Fitting an antibody to an acidic face of a Sphingobium protein

A surface crowded with carboxylates is awkward to bind, because each one that a partner covers gives up water and needs a hydrogen bond or counter-charge in return. This site on a DUF6894 domain-containing protein from Sphingobium mixes such groups with hydrophobic side chains across helix, strands and loops.

The target sequence: MMMPKFRFQIDDGVENDDAWLDLPDLDAARMEAARFMGDMVRDSAVSLWQAGVLQLTAMDENGLYLFEITVMSMDAPALSKTRRS

The starting antibody Fv: VH: QVQLVQSGAEVKKPGASVKVSCKASGYSFSSRIYHWVRQAPGQGLEWMGRIVPFIFEVKYAPRLQDRVTMTRDTSTSTVYMELSSLRSEDTAVYYCARLGRSYSSYWGQGTTVTVSS VL: DVVMTQSPLSLPVTLGQPASISCKSSQSLLFNDRKTYLNWFQQRPGQSPRRLIYEISNRDSGVPDRFSGSGSGTDFTLKISRVEAEDVGVYYCMQSEGEQYTFGQGTRLEIK

Predicted complex (target, then binder):
């Protein structure tokens, strides 16, 4: 059985990577993308704070943009040297 | 800094199997994609496949699909490539790599596998 | 499968002179996400490969500016503006657009 293919592109500001996944439908793609991002946050906490953002972008096999998940980190102005002055 | 350190050289007889390890250090293991590439003596680079350790998802080159197995051990930050039913044409240097699409890529030092009678 | 074809396969060059390596894909690399994931790698004698260029024309970290990439569609080129002794080695193009990555056959650059 041929399953639809989805392309997940991952960017943490340090390394941009991607994976092709065989998943049954868009709902499955959303669920797997959410799980992937959860692991990425857990596994790459240093990268999140260095880049300030982790992003997953999902496309179908023809390159059609489907959805994205973004996790952002930022310090409050009180911790930023430029913002305190 | 990311570093990929591979297991040592192996000598095997035809029909045997070999399992090469690649240990990642420097940062995050599970959320990255690891590729295996081999190079026979005097020949070019041949992509063998890749593994996504987090969801344990693999993709193999069709020519090797029935003989190659890629696995991982997240507790040791290690990916593995096992090639079965070895033939003399499998004599090569085997590399693991992170072949990111932008920014950076990283390669292991290579593992020489020699298949001879 | 996308086949990557390099030419020339052997490239003798005089030090200080330019070098040019061609890579041709068996199908267009343009339609996926409007980016083209065409890469160039260098392998010096006795060493692991190292990436020089990603996305056709972007130099990887630490790569000298004498290396440049260009091209579109099916035709891609790596140029070295002035060959130095340390440039001896084999150069590979690679497409990472599809599920399966494929390398060109390699171009051996050597000093005359």
């Amino acid at each position: 059985m041929m399953m639809p293919k989805f392309r997940f592109q991952i960017d943490d500001g340090v390394e941009n990577d991607d994976a092709w996944l065989d998943l049954p439908d868009l709902d499955a793609a959303r669920m797997e993308a959410a799980r992937f991002m959860g692991d990425m946050v857990r596994d790459s906490a240093v990268s999140l704070w260095q880049a300030g953002v982790l992003q997953l972008t999902a496309m179908d096999e023809n390159g059609l943009y489907l959805f994205e998940i973004t996790v952002m980190s930022m310090d409050a102005p009180a911790l930023s040297k430029t913002r305190r002055s | 800094q990311v570093q990929l350190v591979q297991s040592g050289a192996e000598v095997k007889k035809p029909g045997a199997s070999v399992k090469v390890s690649c240990k990642a250090s420097g940062y995050s293991f599970s959320s990255r994609i690891y590729h295996w590439v081999r190079q026979a003596p005097g020949q070019g680079l041949e992509w063998m496949g890749r593994i996504v350790p987090f969801i344990f998802e693999v993709k193999y080159a069709p020519r090797l699909q029935d003989r190659v197995t890629m696995t991982r051990d997240t507790s040791t930050s290690t990916v593995y490539m096992e090639l079965s039913s070895l033939r003399s044409e499998d004599t090569a240097v085997y590399y693991c790599a992170r072949l990111g699409r932008s920014y950076s890529s990283y390669w292991g030092q290579g593992t020489t596998v020699t298949v001879s009678s | 499968d996308v086949v990557m074809t390099q030419s020339p396969l052997s490239l003798p060059v005089t030090l200080g002179q330019p070098a040019s390596i061609s890579c041709k894909s068996s199908q267009s690399l343009l339609f996926n996400d409007r980016k083209t994931y065409l890469n160039w790698f260098q392998q010096r004698p006795g060493q692991s490969p190292r990436r020089l260029i990603y996305e056709i024309s972007n130099r990887d970290s630490g790569v000298p500016d004498r290396f440049s990439g260009s091209g579109s569609g099916t035709d891609f080129t790596l140029k070295i503006s002035r060959v130095e002794a340390e440039d001896v080695g084999v150069y590979y193009c690679m497409q990472s657009e599809g599920e399966q990555y494929t390398f060109g056959q390699g171009t051996r650059l050597e000093i005359k």

All structures and binding outcomes here were computed, not measured. Numbering is sequential along each chain. Antibody residues are marked heavy or light, and the rest belong to the target. Each mutant was built on the best design so far, called the template.

The first mutant was heavy S30Y/R32F, and the predicted verdict was a greatly impaired binder. Heavy Ser30 had made a backbone hydrogen bond to Asp43, and heavy Arg32 salt bridges with Asp12 and Glu15. The mutant could not be placed reliably, so lost charge pairing is only a plausible cause.

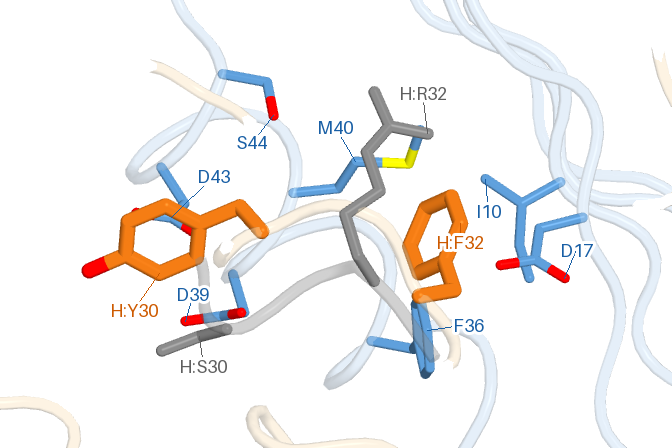
Heavy S30Y/R32F laid onto the earlier pose near Asp39, Met40 and Asp43, with old side chains gray, new ones orange and target residues blue. In every panel, a dashed line is a polar contact in that particular model; some don't hold up in repeat predictions, and the text doesn't count them.

With heavy S28H and light F31Q, the modelled complex was likely looser than the template's. Heavy Ser28 had hydrogen-bonded to Ser44, while light Phe31 had no steady contact. The new pose was too uncertain to explain the decline.

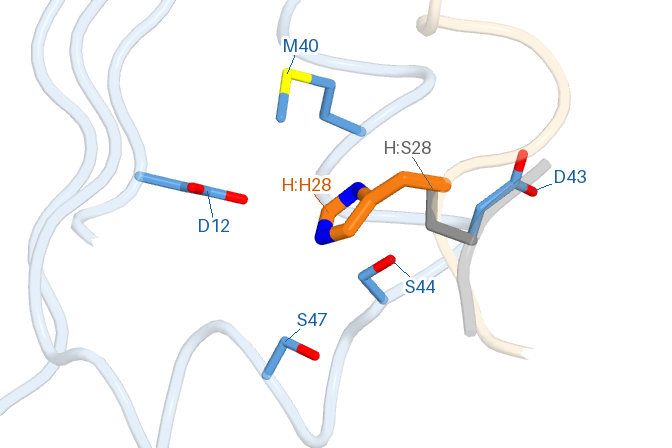
Heavy S28H beside Asp43, Ser44 and Ser47.

Against the template, heavy F54G/E57D ranked far higher for predicted binding. In CDR-H2, heavy Phe54 had rested on Arg35, Phe36 and Asp39, a helical surface that glycine only grazed. Heavy Asp57 kept the glutamate's contact with Leu21. Heavy Ser30 and Ser31 now packed against Asp39, suggesting that removing the ring let CDR-H1 settle onto the helix, though neither substitution was tested alone. This became the template.

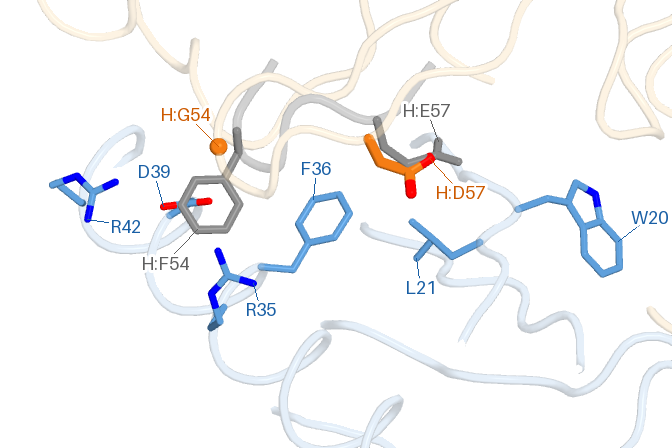
Heavy F54G/E57D with Leu21, Arg35, Phe36 and Asp39.

Introducing heavy S31R/V52I brought a decline in predicted binding. Heavy Ser31 had nestled against Phe36, Asp39 and Met40, with a backbone hydrogen bond to Asp43. Arginine, perhaps too bulky, lost both aspartate contacts. Heavy Ile52 touched Phe36 as valine had.

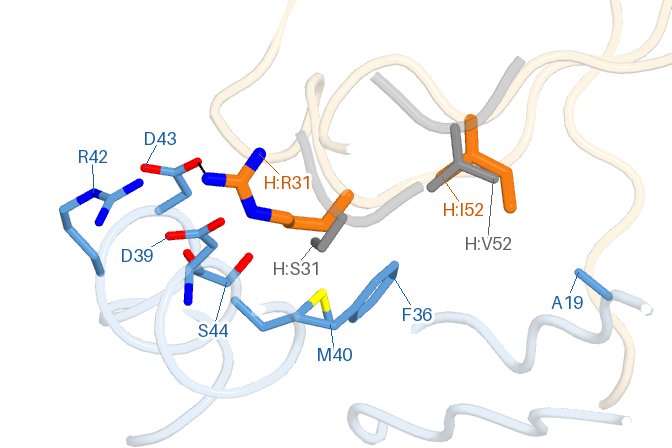
Heavy S31R/V52I near Phe36, Asp39, Met40 and Asp43.

Given heavy S28G/S30A, the antibody was expected to bind better. Heavy Gly28 gave up most of serine's contact with Asp43, while heavy Ala30 kept both the Asp39 packing and the backbone bond to Asp43. Heavy Tyr27 gained packing on Ser44. The two hydroxyls seemed dispensable, although the contacts do not clearly explain the gain. Both substitutions were carried forward.

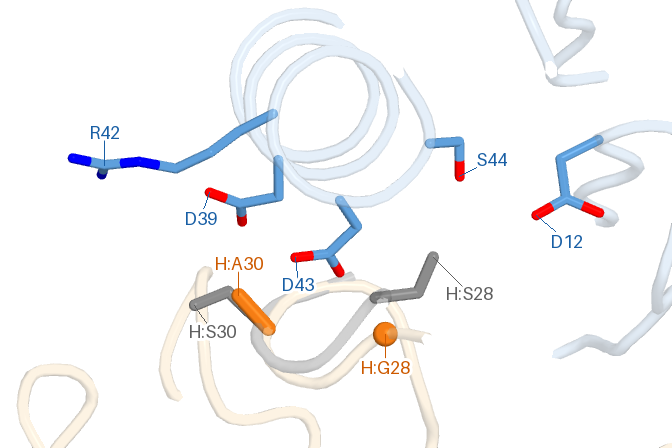
Heavy S28G/S30A beside Asp39, Asp43 and Ser44.

Modelled engagement by heavy I55E/D57F waned sharply. Heavy Ile55 had lain across Glu32, Arg35 and Phe36, whereas glutamate found no lasting partner, possibly repelled by Glu32. Heavy Phe57 reached beyond Leu21 to Leu23 and Glu32, but the extra packing did not rescue the pair.

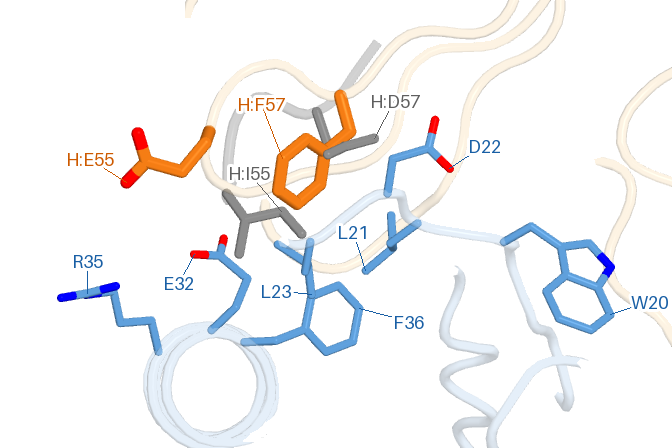
Heavy I55E/D57F with Leu21, Leu23, Glu32 and Phe36.

For heavy I33V/R98Y, the computed verdict was a much poorer binder. Heavy Ile33 had touched Asp17 and Ala19; valine lost Ala19 but added a backbone bond to Asp17. In CDR-H3, heavy Tyr98 replaced arginine's salt bridge to Glu15 with packing and a hydrogen bond, probably a poor trade beside a carboxylate.

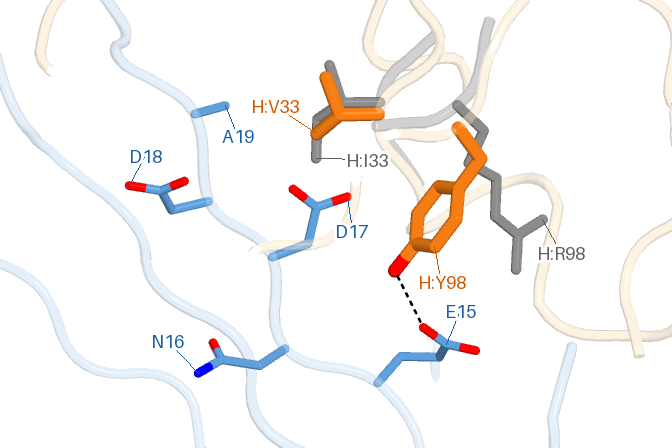
Heavy I33V/R98Y near Glu15, Asp17 and Ala19.

The complex bearing heavy G100H/S102T was predicted to be far looser. Heavy Gly100 had skimmed Asn16 and Asp17, and heavy Ser102 had hydrogen-bonded to Asn16. Larger residues may have crowded this strand, but no dependable pose emerged to show it.

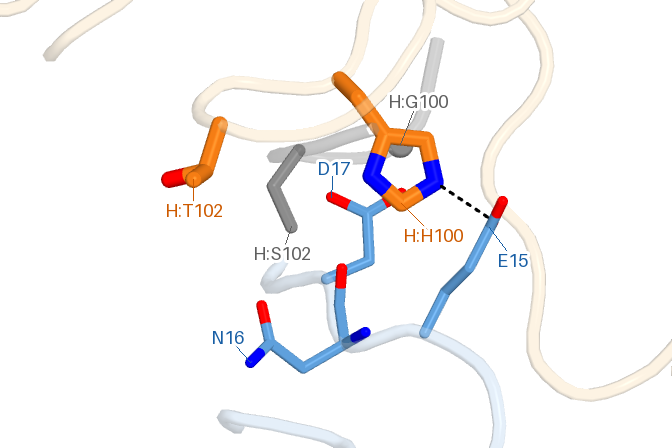
Heavy G100H/S102T alongside Glu15, Asn16 and Asp17.

Compared with the template, heavy A30S/S31N ranked far lower for predicted binding. Heavy Ser30 added a hydrogen bond to Asp43, but heavy Asn31 lost both of its predecessor's bonds to that residue, along with the Asp39 contact. Even modest growth at heavy position 31 may have disturbed the fit.

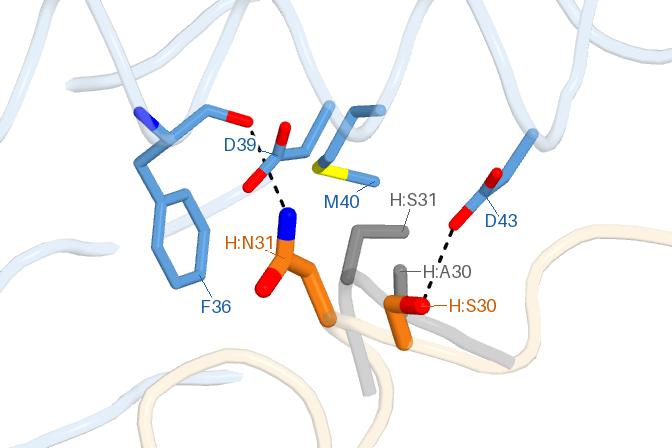
Heavy A30S/S31N with Phe36, Asp39, Met40 and Asp43.

Combining heavy S31R with light N32G produced a drop in computed binding. Heavy Arg31 formed a salt bridge with Asp12 and stayed on Met40, but left Phe36, Asp39 and Asp43. Light position 32 was marginal before and after, so the new charge pair apparently could not repay the lost helix contacts.

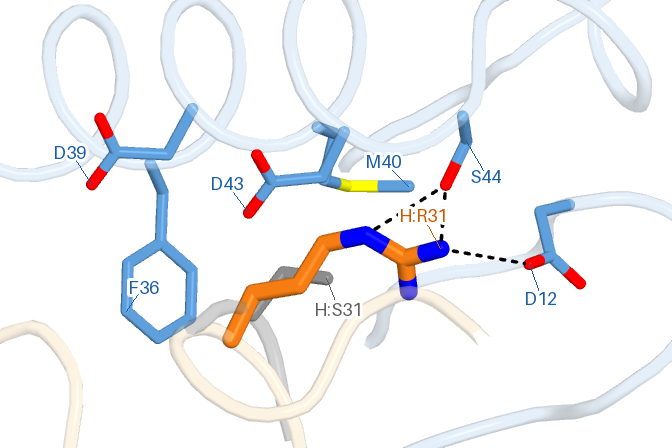
Heavy S31R among Asp12, Phe36, Met40 and Asp43.

With heavy G28K and light E97L, the antibody was predicted to bind better. Where glycine had only brushed Asp43, heavy Lys28 packed against it, paired with Asp12 and hydrogen-bonded to Ser47. Light Leu97 kept a backbone bond to Trp20 and added one to Arg7. Both substitutions made the antibody more positive, which plausibly suited this acidic site, and the pair entered the template.

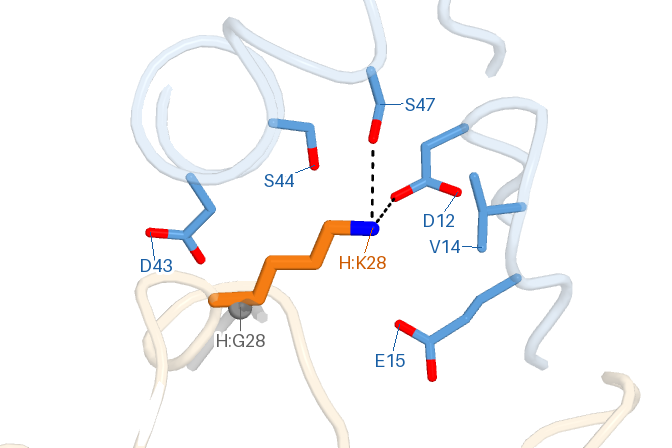
Heavy G28K near Asp12, Asp43 and Ser47.

Predicted engagement by heavy S31E/I33L fell steeply. Heavy Glu31 gained a hydrogen bond to Ser44, but lost serine's bonds to Asp43 and put a negative charge near Asp12, a likely repulsion. Heavy Leu33 retained the contacts with Asp17 and Ala19.

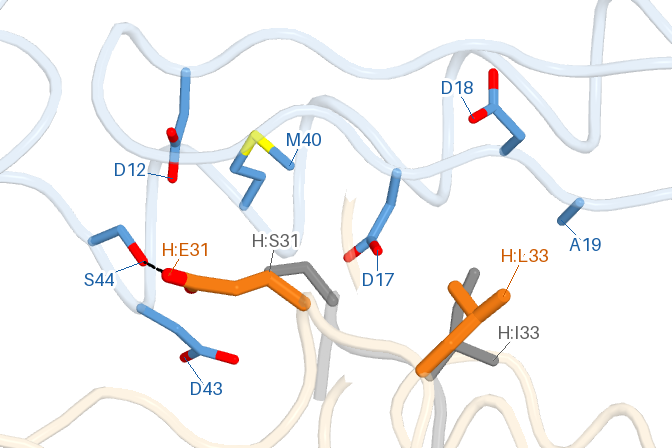
Heavy S31E/I33L with Asp12, Asp17, Ala19 and Asp43.

Heavy R101Y with light S96D was judged a roughly equivalent binder in the predictions. Heavy Tyr101 lost arginine's salt bridge to Asp18 but kept the packing and backbone pairing with Asn16, suggesting that this bridge was expendable. Light position 96 hardly reached Arg7 either way. The template stayed.

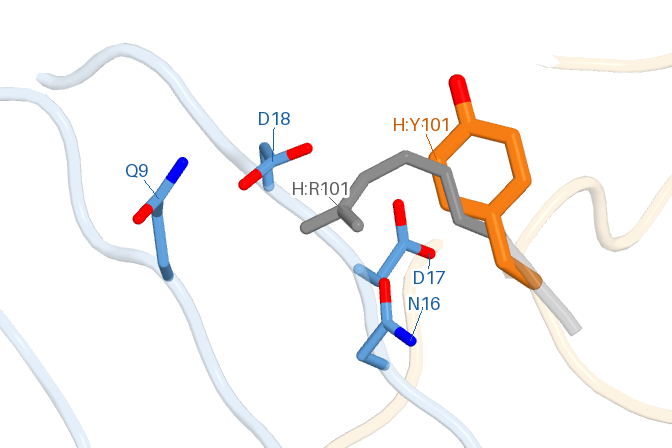
Heavy R101Y beside Asn16 and Asp18.

The modelled complex with heavy D57N and light N32G was about as tight as the template's. Heavy Asn57 kept Leu21 and removed a negative charge near Glu32, while light Gly32 gave up a hydrogen bond to Asn62 and most packing there and on Gly63. The effects may have cancelled, or both been small. Neither substitution was kept.

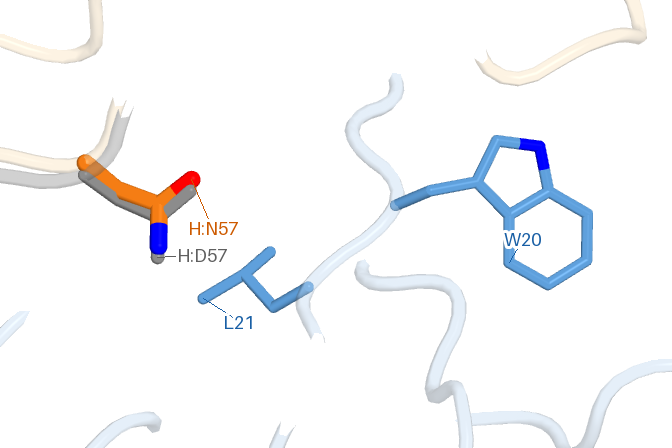
Heavy D57N next to Trp20 and Leu21.

Set against the template, heavy S31N with light Y37S ranked far lower for expected binding. Heavy Asn31 bonded to the backbone of Phe36 but lost Met40 and Asp43. Light Tyr37 had leaned on Arg7 and hydrogen-bonded to Gln9, whereas the shorter serine only grazed Arg7. Either loss could have mattered.

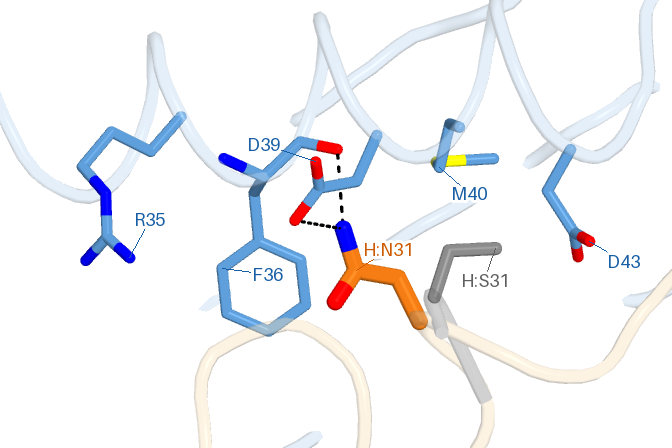
Heavy S31N near Phe36, Asp39 and Asp43.

Introducing heavy K28S/S31N lowered predicted binding. Heavy Ser28 traded lysine's contacts with Asp12, Asp43 and Ser47 for a hydrogen bond to Ser44, and heavy Asn31 held only Phe36 and Met40. Both changes probably loosened the loop's hold on the aspartates.

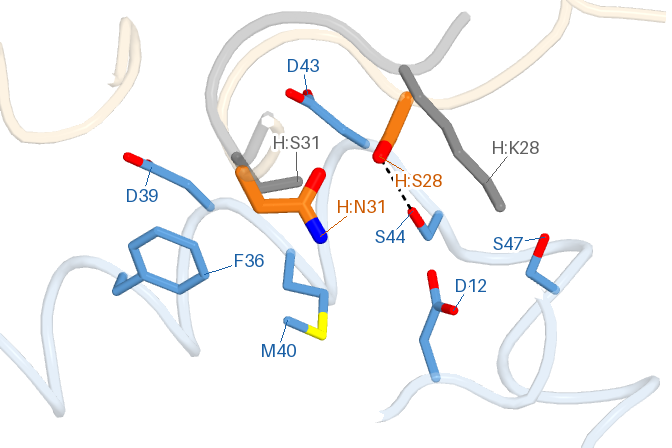
Heavy K28S/S31N with Asp12, Met40, Asp43 and Ser44.

Carrying heavy K28S/S31R, the antibody was expected to bind much worse. Heavy Ser28 again bonded to Ser44, and heavy Arg31 took over the lysine's partners Asp12 and Ser47 while losing serine's bonds to Asp43. Since only heavy position 31 differed from the previous mutant, arginine appeared the poorer fit in this setting.

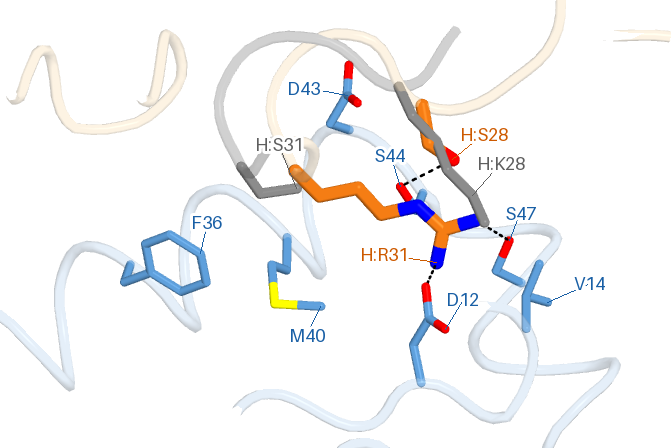
Heavy K28S/S31R among Asp12, Asp43, Ser44 and Ser47.

Computed engagement by heavy R32N/R50Y weakened greatly. Heavy Arg32 had bridged Asp12 and Glu15 and hydrogen-bonded to Ser44, but the short, neutral asparagine made no stable contact. Heavy Tyr50 preserved a bond to the Trp20 backbone and added packing on Ala19, making the lost salt bridges the likelier cause.

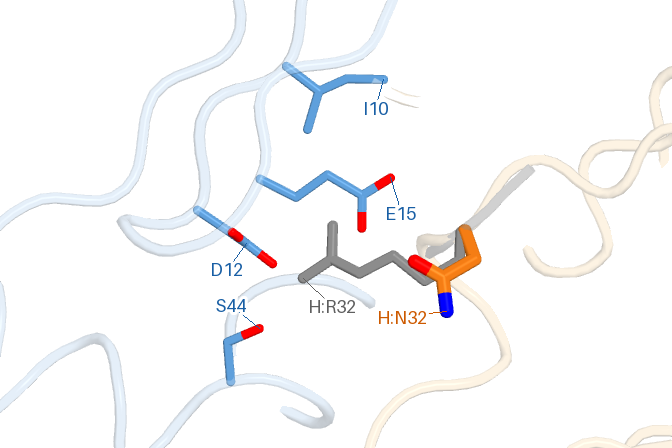
Heavy R32N near Asp12, Glu15 and Ser44.

The best design overall carried heavy S28K/S30A/F54G/E57D and light E97L. Its predicted binding was far better than the starting antibody's, and its interface was modelled with confidence.

Its sequence: VH: QVQLVQSGAEVKKPGASVKVSCKASGYKFASRIYHWVRQAPGQGLEWMGRIVPGIFDVKYAPRLQDRVTMTRDTSTSTVYMELSSLRSEDTAVYYCARLGRSYSSYWGQGTTVTVSS VL: DVVMTQSPLSLPVTLGQPASISCKSSQSLLFNDRKTYLNWFQQRPGQSPRRLIYEISNRDSGVPDRFSGSGSGTDFTLKISRVEAEDVGVYYCMQSLGEQYTFGQGTRLEIK

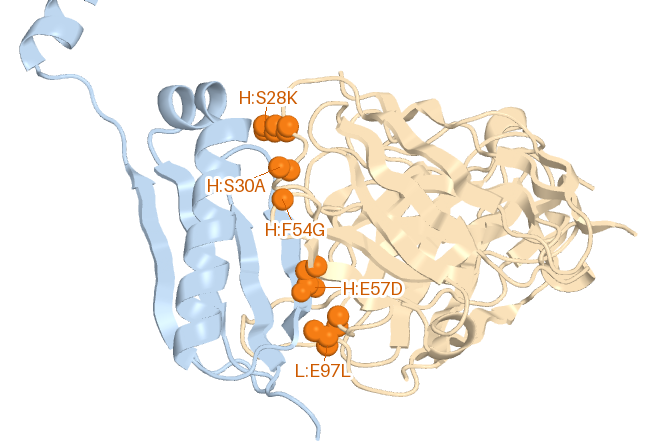
The final complex, with the target pale blue, the antibody pale orange and side chains that differ from the start as orange spheres.

Because substitutions came in pairs, preferences at single positions remain inferences. The predictions favor a CDR-H1 lying close against the target helix, with small residues at heavy 30 and 31 hydrogen-bonding to Asp43. Heavy Ser31 has the strongest case, since every replacement lost that bonding and every mutant carrying one fared worse. They also favor long, positive side chains at heavy 28, 32 and 98, facing Asp12 and Glu15.

Around that core, the predictions favor glycine at heavy 54, a hydrophobic residue at heavy 55, tyrosine at light 37 reaching Arg7 and Gln9, and an uncharged residue at light 97. They argue against acids at heavy 31 or 55, added bulk at heavy 100 and 102, and any enlargement of heavy Ser31, even one that offers a new salt bridge.